Target, a Fiersviridae coat protein: MPAQSSLTLNTKVYAPRGTQQGISTWALAGDTTFGGAVSQVTESVRGPLSDGNYATRWTVTVPKAALADTACVCAGGILGTARADIKLTFPANLTAAERQDFVDRVQALVALSVFDVSVATPEGSWS

Starting design, a 92-residue minibinder: SISEKMRKQLVENYSSNFMEMLLTMIEDAEWLDDGKPVSKEQVLEFYKVLVVNYLEDMKKAWEKKLSEEEIKELKKLIKEEVLRRIDEYFNQ

The site was a face of the target's β-sheet and its adjoining loops. On the target, I23 and V38 offered nonpolar surface among polar residues and the basic R17, R46, R57 and R83, while loops around G35 and G76 exposed backbone groups. The binder's first helix lay across the sheet, and its second ran alongside, meeting target R17, Q20 and Q21. All structures and binding changes described here were computed from predicted interfaces, not measured.

## Mutant 1: Q9E

Binder Q9, in the first helix, rested against target loop residues A75, G76 and G77. Glutamate was predicted to be tolerated. It only grazed A75 and G76, suggesting that close contact here mattered little. The starting design was retained.

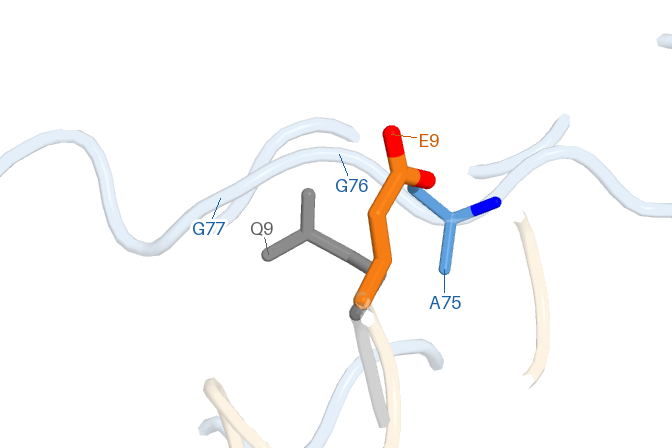
Q9E beside target A75, G76 and G77, with the old side chain gray, the new one orange and target residues blue. Here and below, any dashes link polar atoms that lie close in one sampled model; some don't hold up in repeat predictions, and the text doesn't count them.

## Mutant 2: Y14L

Binder Y14 lay against target G36 and hydrogen-bonded to its backbone. With leucine, predicted binding was about the same, and the substitution was not kept. Leucine still touched G36 without the hydrogen bond, and new contacts in a shifted pose may have compensated.

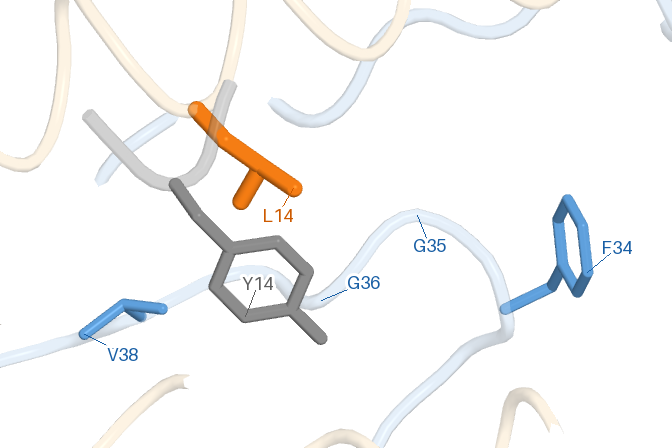
Y14L with target F34, G35, G36 and V38.

## Mutant 3: L10Y, Y14N and N17I

Binder L10 touched target A75, Y14 bonded to the target's G36 backbone, and N17 hydrogen-bonded to target Q40 and the V38 backbone. The modelled interface deteriorated when all three were replaced. Y10 met target F34, N14 bonded to the target's G35 backbone, and I17 touched target I78. Isoleucine's side chain cannot hydrogen-bond, a plausible cost that this mutant did not isolate.

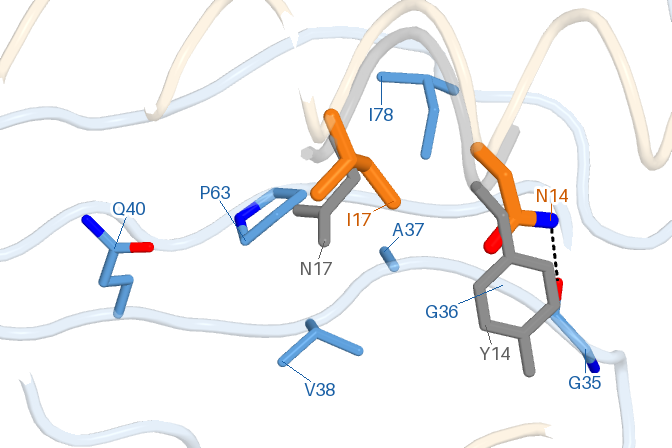
N17I and Y14N near target G35, G36, V38, Q40 and I78.

## Mutant 4: M58L

Binder M58, in the second helix, had no consistent contact with the target. Leucine was predicted to be advantageous, and this became the best design so far. L58 made no lasting contact either, so the contacts did not explain the gain. The less flexible leucine may have steadied the binder's helices.

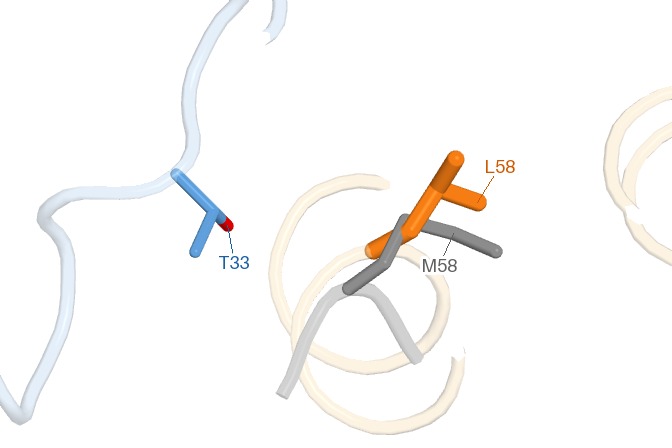
M58L with target T33.

## Mutant 5: K5E, M25Q and N53Q

Binder K5 had no regular partner, M25 covered target I23 and T25, and N53 touched target R17. This mutant was predicted to bind more weakly. E5 remained unengaged, Q53 still met target R17, and Q25 kept target I23 while hydrogen-bonding to T25. A polar amide may have suited the nonpolar I23 poorly, though the other substitutions could have contributed.

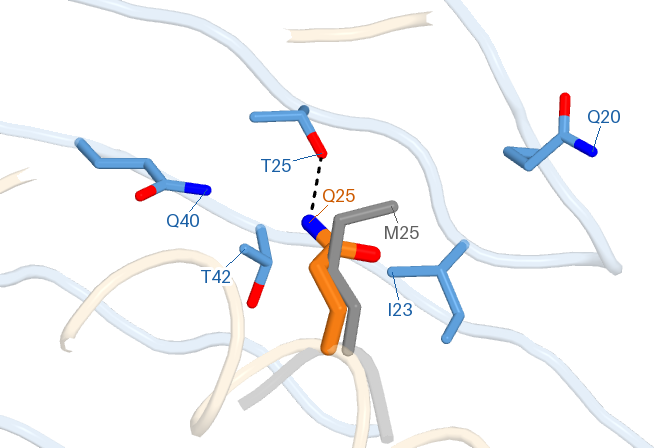
M25Q among target Q20, I23, T25, Q40 and T42.

## Mutant 6: N17H, D28N and F46L

In the best design so far, binder N17 hydrogen-bonded to target Q40 and the G36 and V38 backbones, D28 formed a salt bridge with target R57, and F46 lay on target Q20 and Q21. The modelled interaction got weaker. H17 retained only the bond to target V38, N28 traded the salt bridge for bonds to target T42 and S44, and L46 lost target Q20. The pose shifted and binder N13 lost its bonds to target G35 and G76, perhaps because histidine needed more room.

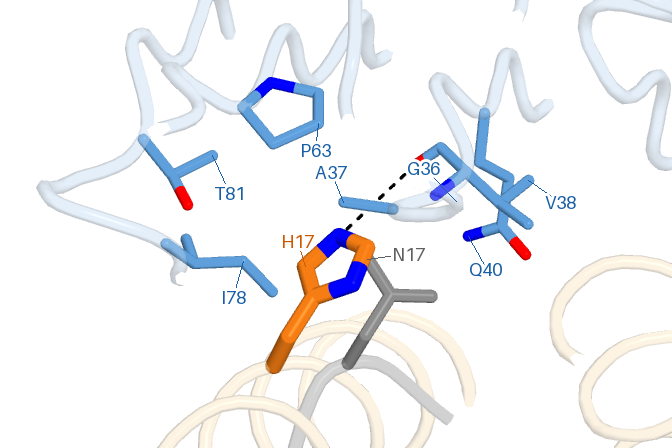
N17H with target G36, V38, Q40, P63 and I78.

## Mutant 7: M25H and V49Q

Binder M25 contacted target I23 and T25, while V49 sat against target Q20. The pair of substitutions was predicted to weaken binding. H25 touched only target I23, and Q49 gained a hydrogen bond to target Q21 as binder Q42 lost its own. Polarity at position 25 was again a possible cause.

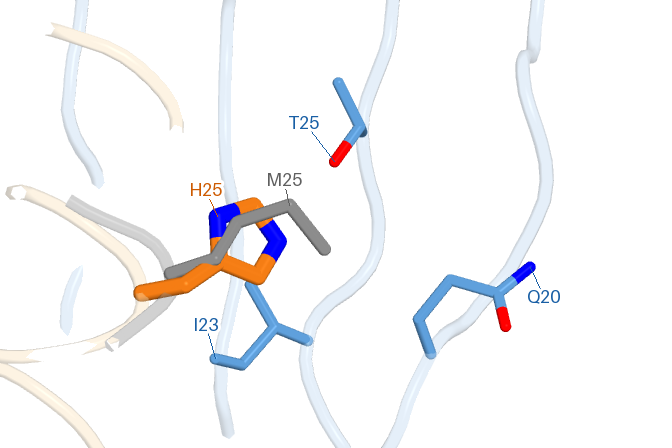
M25H beside target Q20, I23 and T25.

## Mutant 8: N17L

Binder N17, hydrogen-bonded to target G36, V38 and Q40, was now replaced alone. Leucine was predicted to be damaging. It touched target V38 and P63 in a shifted pose, without those bonds. Since leucine is close to asparagine in size, the missing amide was the likely reason.

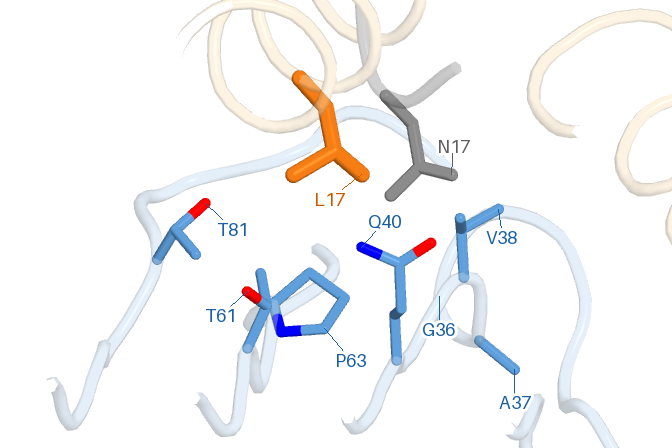
N17L near target G36, V38, Q40 and P63.

## Mutant 9: E20Q, E27I and N53H

Binder E20 touched target T81, E27 paired with target R57 near the like-charged D85, and N53 met target R17. The combination was predicted to be tolerated but was not carried forward. Q20 only brushed target T61 and T81, I27 scarcely reached target R57, and H53 kept target R17. Relief of repulsion may have offset the lost salt bridge.

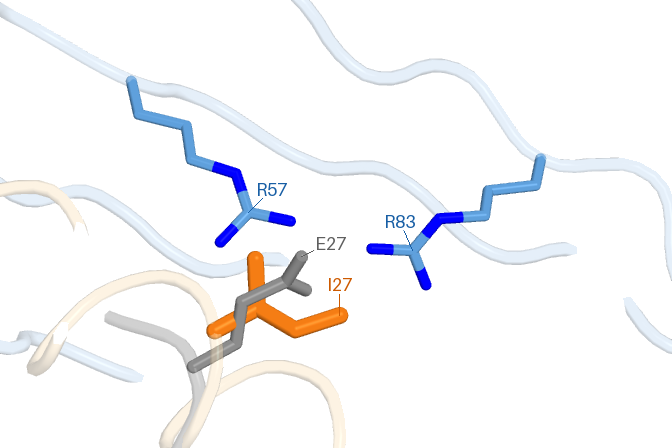
E27I with target R57 and R83.

## Mutant 10: N17T, D57Q and A61L

Binder N17 bonded to target G36, V38 and Q40, D57 formed a salt bridge with target R17, and A61 skimmed target T33 and F34. The modelled interface deteriorated sharply. In a shifted pose, T17 and L61 made only glancing contacts, and Q57 lay against target A29. Losing the hydrogen bonds and the salt bridge together probably explained the large drop.

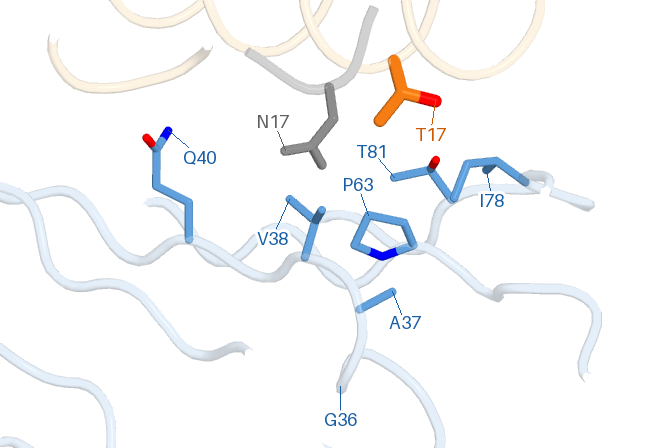
N17T among target G36, V38, Q40, P63, I78 and T81.

## Mutant 11: N17G

This substitution removed the binder side chain that linked target G36, V38 and Q40. The mutant was predicted to bind more weakly. G17 hardly reached target G36 and I78, and binder N13 lost its bond to target G35. Besides giving up the amide, glycine may have loosened the helix.

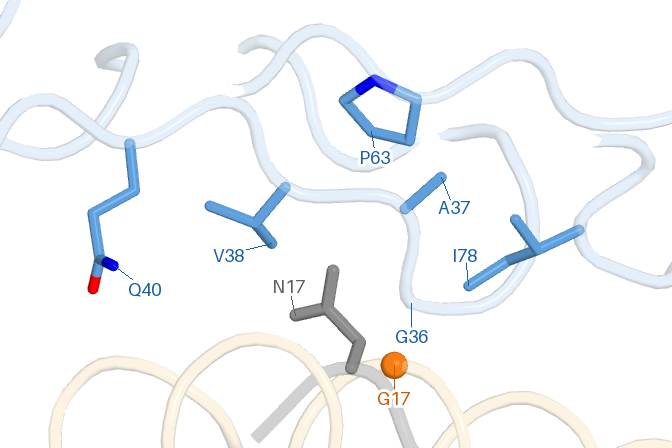
N17G with target G36, V38, Q40 and I78.

## Mutant 12: N17E and F46L

Binder N17 engaged target G36, V38 and Q40, and F46 covered target Q20 and Q21. The modelled interaction got much weaker. E17 turned to hydrogen-bond with target T81 and form a salt bridge with R83, while L46 kept only target Q21. The new charge pair apparently could not replace the original contacts.

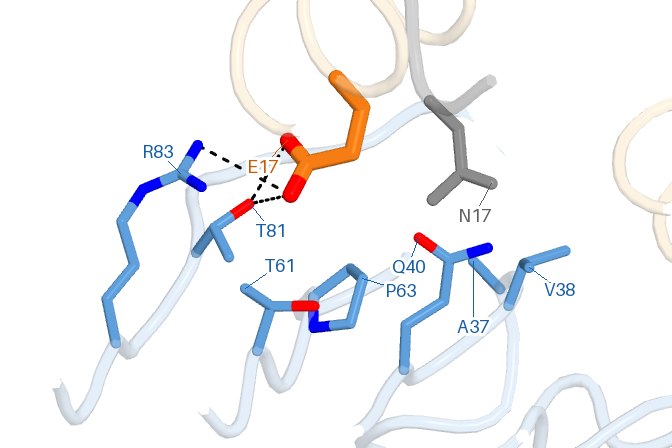
N17E near target V38, Q40, T81 and R83.

## Mutant 13: E20W

Binder E20 rested on target T81. Tryptophan was predicted to be severely damaging. It lost that contact and only grazed target R83. The bulky ring may have fitted this polar patch badly, although the modest contact changes did not account for so large an effect.

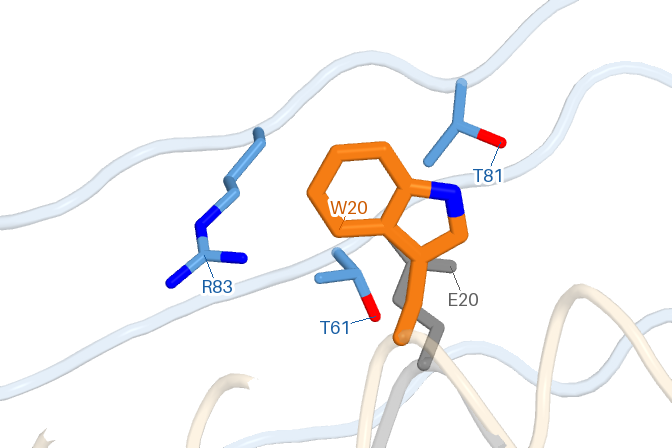
E20W beside target T61, T81 and R83.

## Mutant 14: L10Y and W31K

Binder L10 lightly touched target G35, while W31 spread over target R46, A55, T56 and R57. These substitutions were predicted to weaken binding. Y10 reached target F34 and G76, but K31 lost the ring's broad contact and placed a positive charge near target K87. That was a plausible cause, though L10Y had also been part of an earlier weakened mutant.

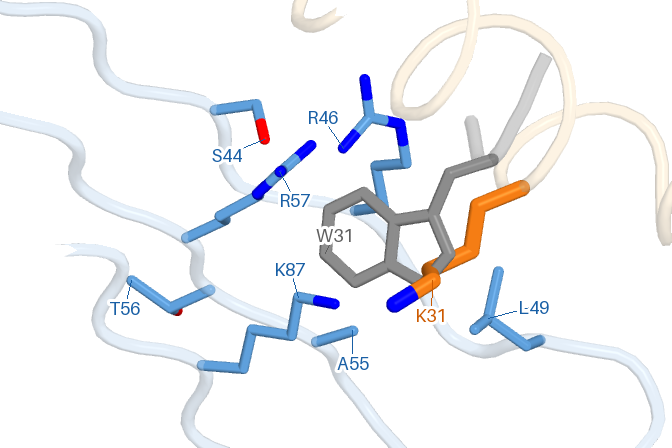
W31K with target R46, A55, T56, R57 and K87.

## Mutant 15: D28V and A61Y

Binder D28 touched target I23 and formed a salt bridge with R57, while A61 just reached target T33 and F34. The modelled interface improved, and both substitutions joined M58L in the best design so far. V28 kept contact with target I23 and R57 without the charge, and Y61 extended over target G30, T32, G35 and G36. Valine may have suited I23 better, or tyrosine may have filled space beside the loop, but neither was tested alone.

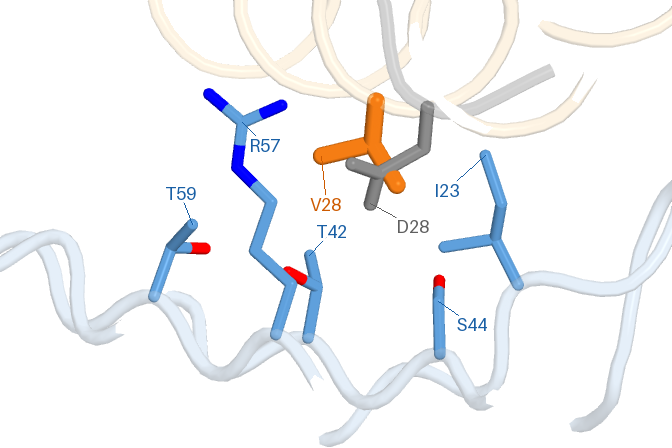
D28V among target I23, T42, S44, R57 and T59.

## Mutant 16: Q9K, Y14N and M25L

Binder Q9 now lay against target C74 and G76, Y14 touched target G36 and bonded to the G35 backbone, and M25 covered target I23 and T25. The mutant was predicted to bind more tightly and became the best design so far. K9 made only faint contacts, N14 met target C74, and L25 stayed on target I23. Binder L10 and N13 also gained contacts with target A75 and C74, respectively. A closer fit to that loop may have helped, but no single substitution could be credited.

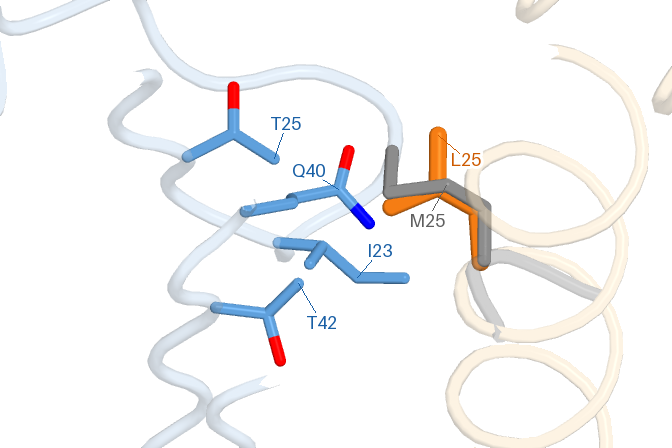
M25L beside target I23, T25, Q40 and T42.

## Mutant 17: F46L, V49F and F90V

Binder F46 contacted target Q20, Q21 and I23, V49 touched target Q20, and F90, in the third helix, had no stable target contact. Predicted binding was essentially unchanged, and the substitutions were not kept. L46 lost target I23, while F49 spread across target R17 through Q20 and T25. The pose shifted and binder L10 and N13 lost their new loop contacts, possibly cancelling the gain in coverage.

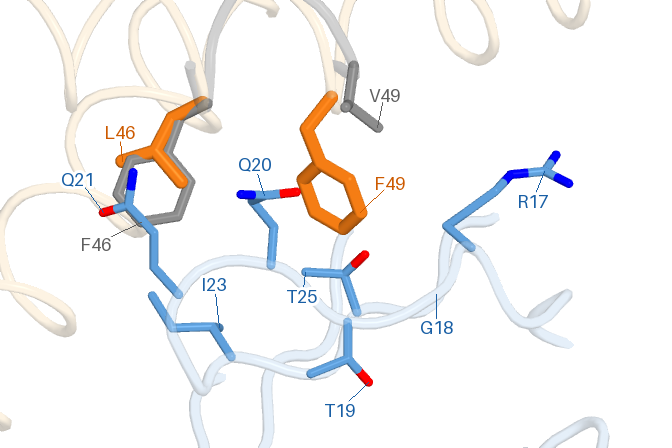
V49F and F46L with target R17, T19, Q20, Q21, I23 and T25.

## The resulting design

The best design overall was mutant 16: SISEKMRKKLVENNSSNFMEMLLTLIEVAEWLDDGKPVSKEQVLEFYKVLVVNYLEDLKKYWEKKLSEEEIKELKKLIKEEVLRRIDEYFNQ

It carried Q9K, Y14N, M25L, D28V, M58L and A61Y, and was predicted to bind far more tightly than the starting design, with a confidently modelled interface.

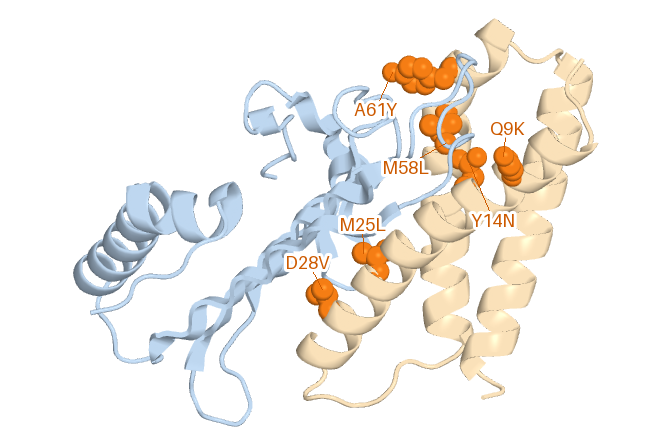
The final complex, with the target pale blue, the binder pale orange and side chains that differ from the start as orange spheres.

## What this target wants from a binder

The predictions most clearly favored asparagine at binder position 17, hydrogen-bonded to the target's V38 backbone. Leucine and glycine were each predicted to be damaging alone, as was every combination that replaced it. Nearby, binder L10, N13 and N14 held the target loop around C74.

Further along the first helix, the predictions favored nonpolar side chains: L25 and V28 against target I23, and W31 over target A55, T56 and R57. In the second helix they favored L58, and the best design also had an aromatic Y61 against target A29, G30 and V73, F46 on target Q20, Q21 and I23, and an acidic D57 paired with target R17. Of these, only L58 was tested alone.

The models argued against tryptophan at binder position 20 and, less certainly, against polar residues at 25 and lysine at 31. The salt bridges from binder positions 27 and 28 each appeared dispensable, and new contacts did not rescue predicted binding in any mutant that gave up N17.